# A nanobody against an anti-sigma factor antagonist

The target was an anti-sigma factor antagonist from Actinomycetota, possibly a single domain of a larger protein.

Target sequence: MAAHSLSLEVDRREDGAPCLIVGGEIDLSTAPALEEAAGALLDERPNTLVLDFAGVPFCDSSGIGVLVRLYNRATVIGCRLVVRRPTVNVRGVLDMTSLTRVLRIDGDQPDASPTT

Starting nanobody (VHH) sequence: QVQLQESGGGLVMTGGSLRLSCAVSGRNSRSLNMAWFRQAPGKEREFVSGMRGISGKTYSADSVKDRFTISRDKTKNTVYLQMNSLKPEDTAVYYCAAMGKYLYDPLDDESDFKYWGQGTQVTVSS

In silico complex, binder last:
Amino acid sequence: MAAHSLSLEVDRREDGAPCLIVGGEIDLSTAPALEEAAGALLDERPNTLVLDFAGVPFCDSSGIGVLVRLYNRATVIGCRLVVRRPTVNVRGVLDMTSLTRVLRIDGDQPDASPTT
Amino acid sequence: QVQLQESGGGLVMTGGSLRLSCAVSGRNSRSLNMAWFRQAPGKEREFVSGMRGISGKTYSADSVKDRFTISRDKTKNTVYLQMNSLKPEDTAVYYCAAMGKYLYDPLDDESDFKYWGQGTQVTVSS
């Protein structure tokens, strides 16, 4: 089975809040990389950690498990975990798994062609 | 965009120590995976030691893992290679390298590294 790569880049706002920019599919082979990177940012004990999912076309149960664990870790340290710009498909998975009831979701991505 | 400059090379006796530095500059360069590679005369370039940019986890080639340590000074954006118990076979040009983005790939494949320094010579004599 071919290995997938996950692109992970950190951008920091003027106030120093970390934003982890994620690119690629989140599945069993890539979820560990997401957890490692986000976990290292949580170890800094920020007030907020943003996960930018604009480049994430797919997130399966492995990715959901990572998000649950990250949410729990963030809650312990008083950090708000924000998912920014999920695609329609990923937002649907978050809704179906009820993560939208606990995670802050910012800037949903609408359909690419909303007006025709 | 990302620029790397090695320093700290030189001549050292067998059993000695040397610390290499790699000054890193450029936008968003603090989160990049970093590695040291080396190339001895007439040989192919080989992995020495690397560090995940975000997590800070390190990996070293078996031949040096008990003797060489990679580290980073976050405030100076500088990566170091501490080389102890040096041997003549450690003689090489040492290169600092950075990936273009943080990836989950192994750190020991030079084709994954986008930015390279010009190298610093380390010579270990008897």

The site lay where a strand (Leu8, Glu9, Val10, Arg12) ran alongside a helix (Glu36, Ala37, Ala40, Leu41, Glu44), presenting a hydrophobic patch bordered by charges. The nanobody's CDR1 loop met the strand, CDR2 reached Val10 and the helix, and CDR3 made a backbone hydrogen bond with Leu8. Residues are numbered sequentially along each chain, not by an antibody scheme.

All structures and effects described here were computed, not measured. Each candidate was made from, and compared with, the parent sequence, meaning the best design up to that point.

## Tyr104Asn

The predicted affinity of the Tyr104Asn variant decreased. In CDR3, Tyr104 had rested against the target's Ala33, whereas the asparagine candidate could not be placed reliably. A small polar amide may have suited this position less than a more hydrophobic group.

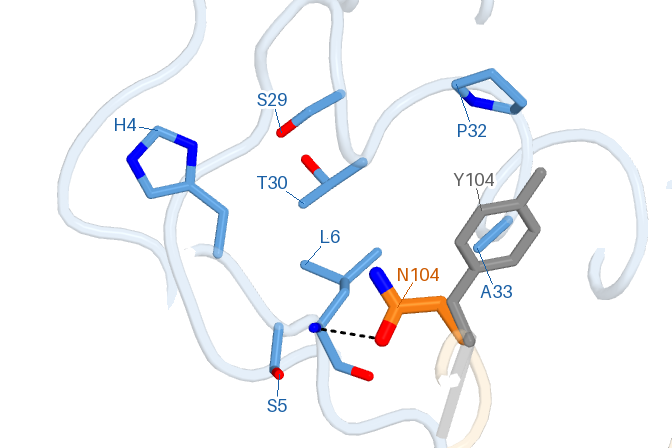
Tyr104Asn near the target's Pro32 and Ala33, with the old side chain in gray, the new one in orange and target residues in blue. These views use one predicted model apiece and draw its polar contacts as dashes; only those that persist from model to model count as bonds in the text.

## Ile54Asn and Leu103Glu

In terms of predicted binding, Ile54Asn with Leu103Glu was a step backward. Ile54 of CDR2 had covered the target's Val10, Ala37 and Leu41, while Leu103 of CDR3 only grazed Leu6 and Ser7. No dependable complex emerged. Placing an amide on a hydrophobic patch was the likelier cost, although the substitutions were not separated.

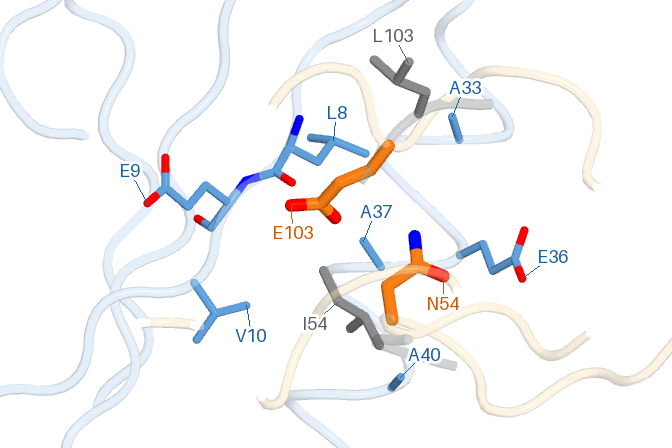
Ile54Asn and Leu103Glu, overlaid on the parent's pose near the target's Val10, Ala37 and Ala40.

## Asn28Arg, Ser31Asp and Ser55Val

The candidate combining Asn28Arg, Ser31Asp and Ser55Val had a higher predicted affinity than its parent. In CDR1, Asp31 kept the serine's contact with the target's Val10 and added a salt bridge to Arg12. Position 28 gave up a hydrogen bond to Glu9, its new arginine lying against Arg12 despite their like charges. In CDR2, Val55 still touched Glu36 but could no longer hydrogen-bond to it.

The pose also shifted. The nanobody's Arg27 gained a salt bridge to Glu9 and a hydrogen bond to the Val10 backbone, and its Arg30 paired with Glu44. Better charge matching plausibly explained the gain, though no single substitution could be credited. All three entered the parent sequence.

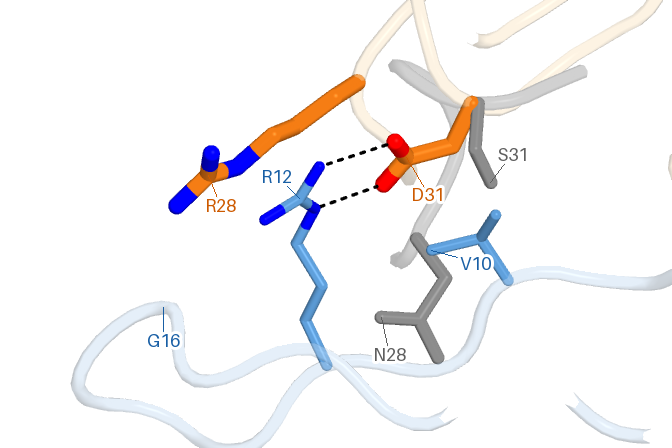
Asn28Arg and Ser31Asp beside the target's Val10 and Arg12, with the old binder overlaid on the new pose.

## Asp31Asn

Asp31Asn was evaluated alone and gave a far looser binder in the prediction. The nanobody's Asp31 had touched Val10 and paired with Arg12 of the target, but with asparagine the binding mode became uncertain. Because the amide preserves the shape while removing the charge, the salt bridge appeared to be an anchor.

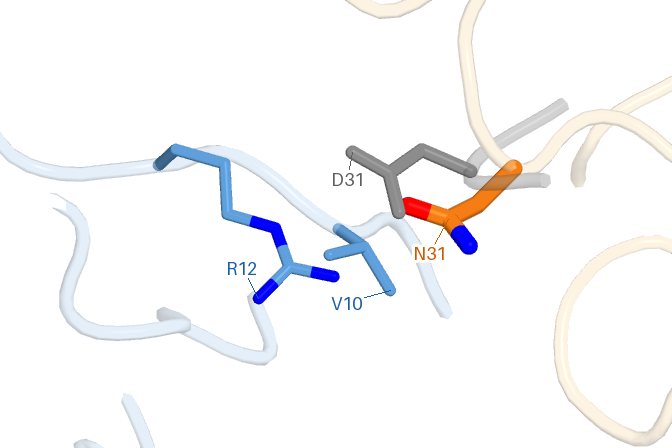
Asp31Asn beside the target's Val10 and Arg12.

## Arg28Asn and Asp31Asn

With Arg28Asn and Asp31Asn together, the parent was expected to remain much the better binder. Removing the nanobody's Arg28 should have relieved any repulsion from the target's Arg12, yet no credible pose resulted. Such relief apparently could not replace the salt bridge from Asp31.

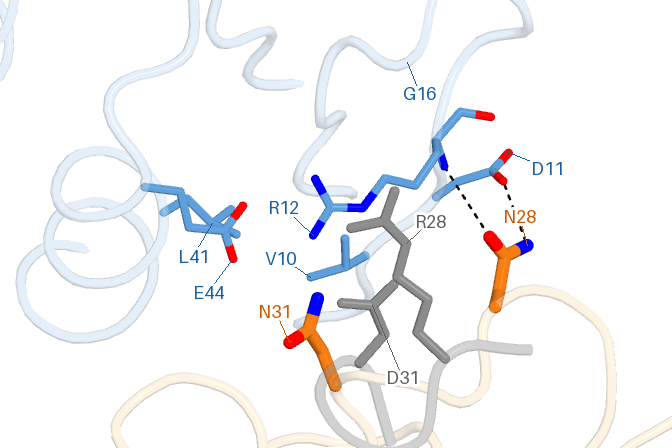
Arg28Asn and Asp31Asn near the target's Val10, Asp11 and Arg12.

## Asp31Gln, Ile54Phe and Val55His

Computed affinity fell sharply with Asp31Gln, Ile54Phe and Val55His. Glutamine removed the charge facing the target's Arg12, while rings replaced the aliphatic side chains against Val10, Ala40 and Leu41 (position 54) and Glu36 (position 55). The complex was left unresolved. The lost charge may have sufficed, so little could be concluded about the rings.

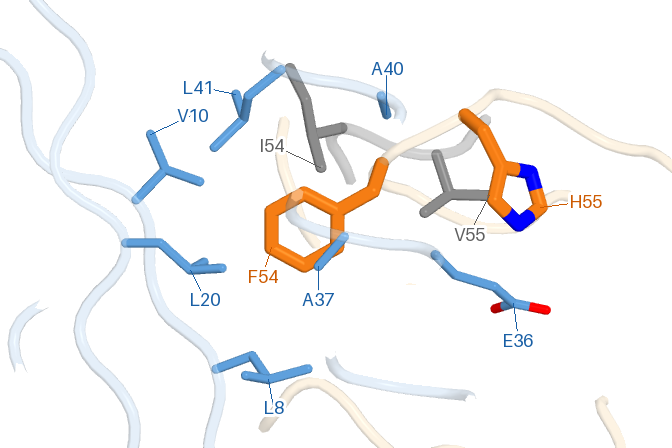
Ile54Phe and Val55His near the target's Val10, Glu36, Ala40 and Leu41.

## Tyr102Met

For modelled binding, Tyr102Met was an improvement. This CDR3 residue kept both its backbone hydrogen bond and its side-chain contact with the target's Leu8, while losing the tyrosine's hydrogen bond to Glu36. That bond was evidently dispensable, and flexible, nonpolar methionine may have fitted more easily between strand and helix. Met102 was carried forward.

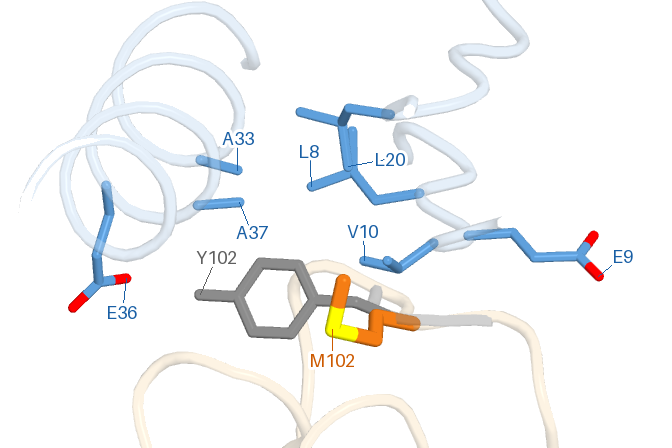
Tyr102Met among the target's Leu8, Val10 and Glu36.

## Lys101Tyr

The Lys101Tyr variant's predicted affinity was far lower than the parent's. Lys101 of CDR3 had lain against the target's Glu9, and tyrosine touched both Glu9 and Leu8. Elsewhere, however, the nanobody's Arg30 lost a hydrogen bond to the Ala40 backbone, and Ile54 lost contact with Ala37. The ring may have tipped the nanobody away from the helix, besides removing a positive charge near an acid.

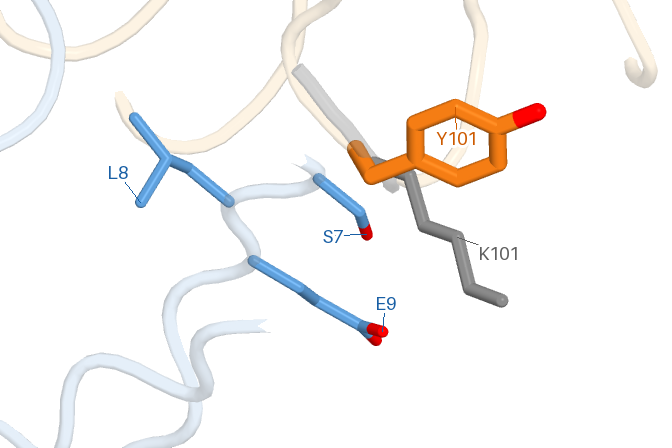
Lys101Tyr beside the target's Ser7, Leu8 and Glu9.

## Arg27Tyr and Lys101Tyr

Pairing Arg27Tyr with Lys101Tyr produced a much looser predicted binder. Both basic residues had addressed the target's Glu9, Arg27 through a salt bridge accompanied by a hydrogen bond to the Val10 backbone. Without them, no convincing arrangement was found. Since Lys101Tyr was already costly alone, the share due to Arg27Tyr remained unclear.

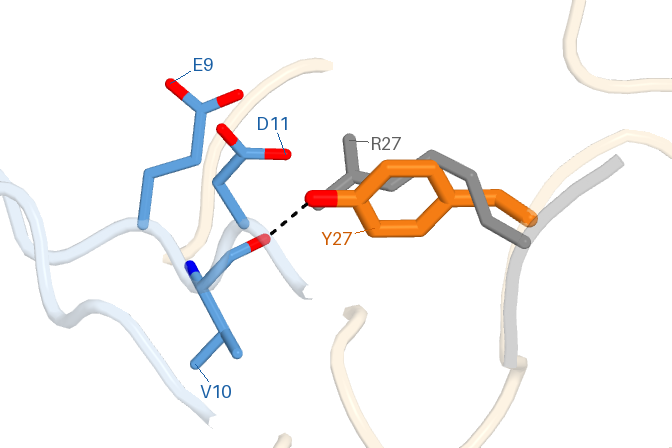
Arg27Tyr beside the target's Glu9, Val10 and Asp11.

## Arg28Asn and Val55Thr

Arg28Asn with Val55Thr left the parent far ahead in predicted binding. Asn28 exchanged the contact with the target's Arg12 for a hydrogen bond to Asp11, and Thr55 touched Ala40 as well as Glu36. Meanwhile, the nanobody's Arg27 lost its bond to the Val10 backbone, and Arg30 lost its links to Ala40 and Glu44. The local gains seemed to come at the expense of the wider CDR1 network, though either substitution could have been responsible.

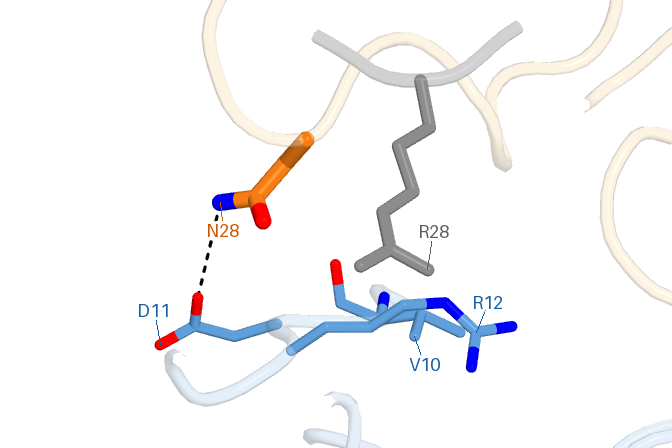
Arg28Asn near the target's Asp11 and Arg12, with the old binder overlaid on the new pose.

## Arg28Tyr, Asp31Leu and Gly100Asn

Expected affinity dropped steeply with Arg28Tyr, Asp31Leu and Gly100Asn, and the candidate had no well-defined pose. Both charged residues facing the target's Arg12 became neutral, and a side chain appeared where Gly100 of CDR3 had skimmed Leu8, Glu9 and Val10. Crowding was possible, but the missing aspartate was the simpler explanation.

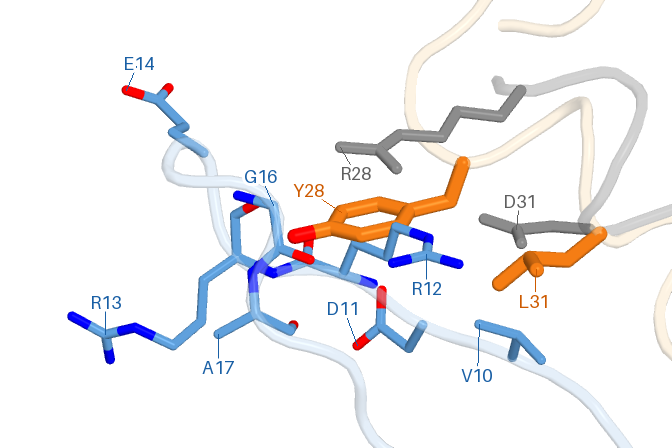
Arg28Tyr and Asp31Leu, overlaid on the parent's pose near the target's Val10 and Arg12.

## Ile54Leu and Tyr104Val

Ile54Leu with Tyr104Val was an advance in predicted binding. Leu54 retained the target's Val10, Ala37 and Leu41 but no longer reached Ala40. Val104 gave up the tyrosine's contact with Ala33 and found no stable partner. The contacts did not explain the gain, although they suggested that the ring at 104 was not essential. Both substitutions joined the parent sequence.

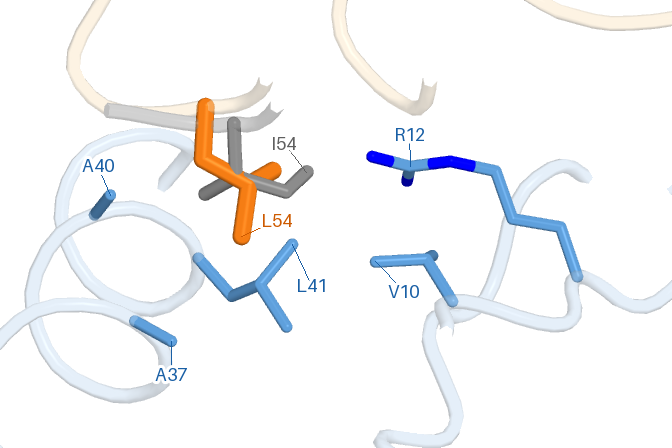
Ile54Leu against the target's Val10, Ala37, Ala40 and Leu41.

## Asp31Thr and Lys101Arg

With Asp31Thr and Lys101Arg, computed affinity was far below the parent's. Arginine conserved the positive charge beside the target's Glu9, but threonine could not form a salt bridge with Arg12. The nanobody's placement was again unreliable, which pointed to position 31 without clearing Lys101Arg.

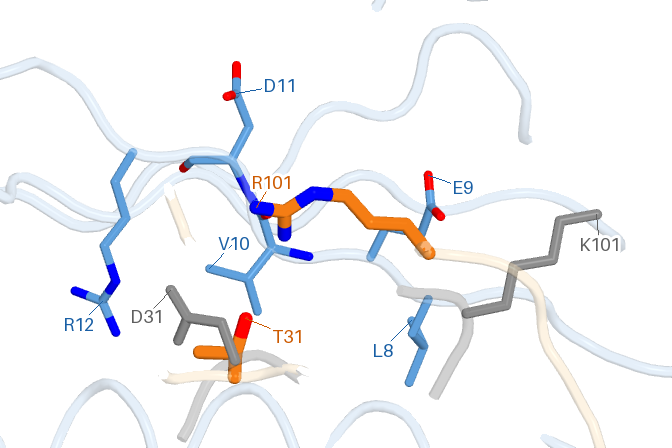
Asp31Thr and Lys101Arg, overlaid on the parent's pose near the target's Glu9 and Arg12.

## Arg30Phe

Arg30Phe gave a binder predicted to be about as tight as its parent. Phe30 of CDR1 lay against the target's Ala40 and Glu44, surrendering the arginine's hydrogen bond and salt bridge to them but also removing a like charge near Arg12. The nanobody's Arg28 took over the pairing with Glu44, while Met102 moved from Leu8, backbone bond included, to Ser7 and Glu9. Gains and losses apparently balanced, and the parent kept Arg30.

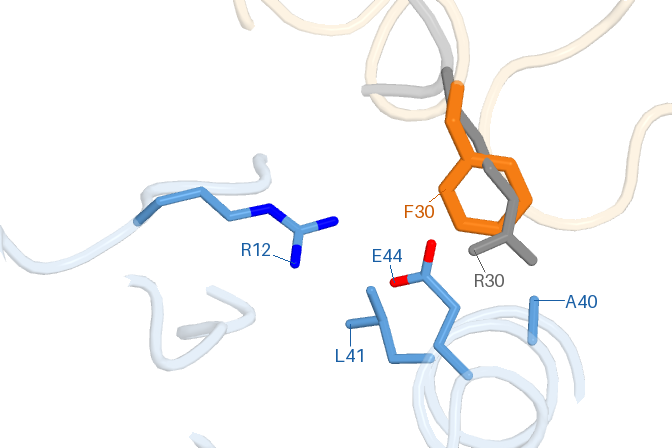
Arg30Phe near the target's Arg12, Ala40 and Glu44.

## Asp31Tyr and Leu103Phe

Against Asp31Tyr with Leu103Phe, the parent was predicted to be by far the stronger binder. Leu103 had only brushed the target's Leu6, whereas Asp31 had supplied the countercharge for Arg12. No trustworthy complex was obtained, probably owing more to the lost acid than to the peripheral substitution.

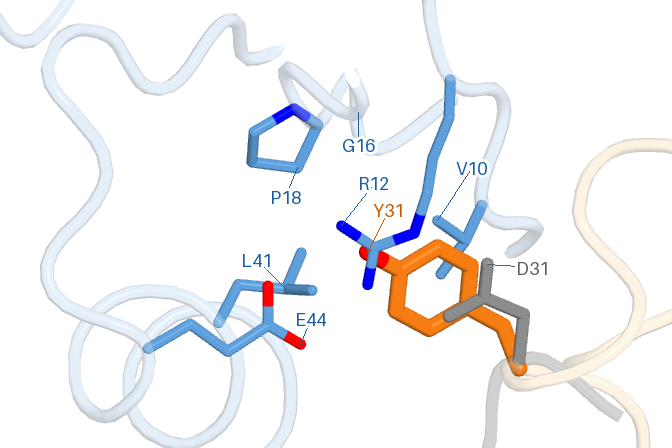
Asp31Tyr, overlaid on the parent's pose near the target's Val10, Arg12 and Leu41.

## Arg28Ser, Leu54Gln and Val55Gly

Modelled affinity decreased greatly with Arg28Ser, Leu54Gln and Val55Gly, and no clear binding mode remained. Serine shortened the side chain against the target's Arg12, glutamine put an amide over Val10, Ala37 and Leu41, and glycine removed the side chain touching Glu36. Any could have contributed, but retaining Asp31 was evidently not enough.

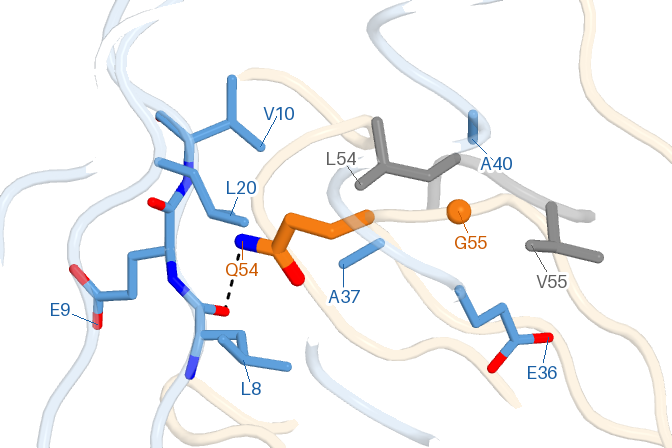
Leu54Gln and Val55Gly near the target's Val10, Glu36 and Ala37.

## What the target wanted from a binder

The best design carried Asn28Arg, Ser31Asp, Ile54Leu, Ser55Val, Tyr102Met and Tyr104Val. It was predicted to bind far better than the starting nanobody, with moderate confidence in the modelled interface.

Final sequence: QVQLQESGGGLVMTGGSLRLSCAVSGRRSRDLNMAWFRQAPGKEREFVSGMRGLVGKTYSADSVKDRFTISRDKTKNTVYLQMNSLKPEDTAVYYCAAMGKMLVDPLDDESDFKYWGQGTQVTVSS

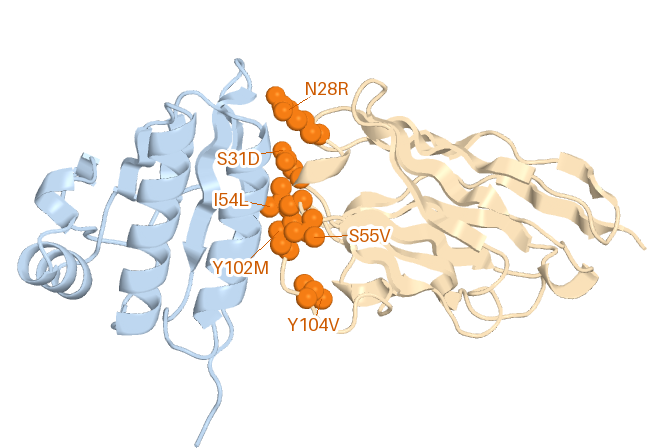
The final complex, with the target in pale blue, the nanobody in pale orange and side chains that differ from the start as orange spheres.

The predictions favored, most clearly, an aspartate at nanobody position 31 facing the target's Arg12. They also favored aliphatic side chains at 54, over Val10, Ala37 and Leu41, and at 102, where methionine met Leu8 beside a backbone hydrogen bond. Basic residues at 27 and 101 suited the strand around Glu9. Arg28 and Val55 were favored too, though tested only in combinations. Position 30 accepted arginine or phenylalanine near Glu44, and position 104 needed no steady target contact.

The predictions argued against a neutral residue at 31, tyrosine at 101, asparagine at 104 and, less directly, polar amides at 54. New local contacts tended not to help when the existing hold on the strand and helix was loosened.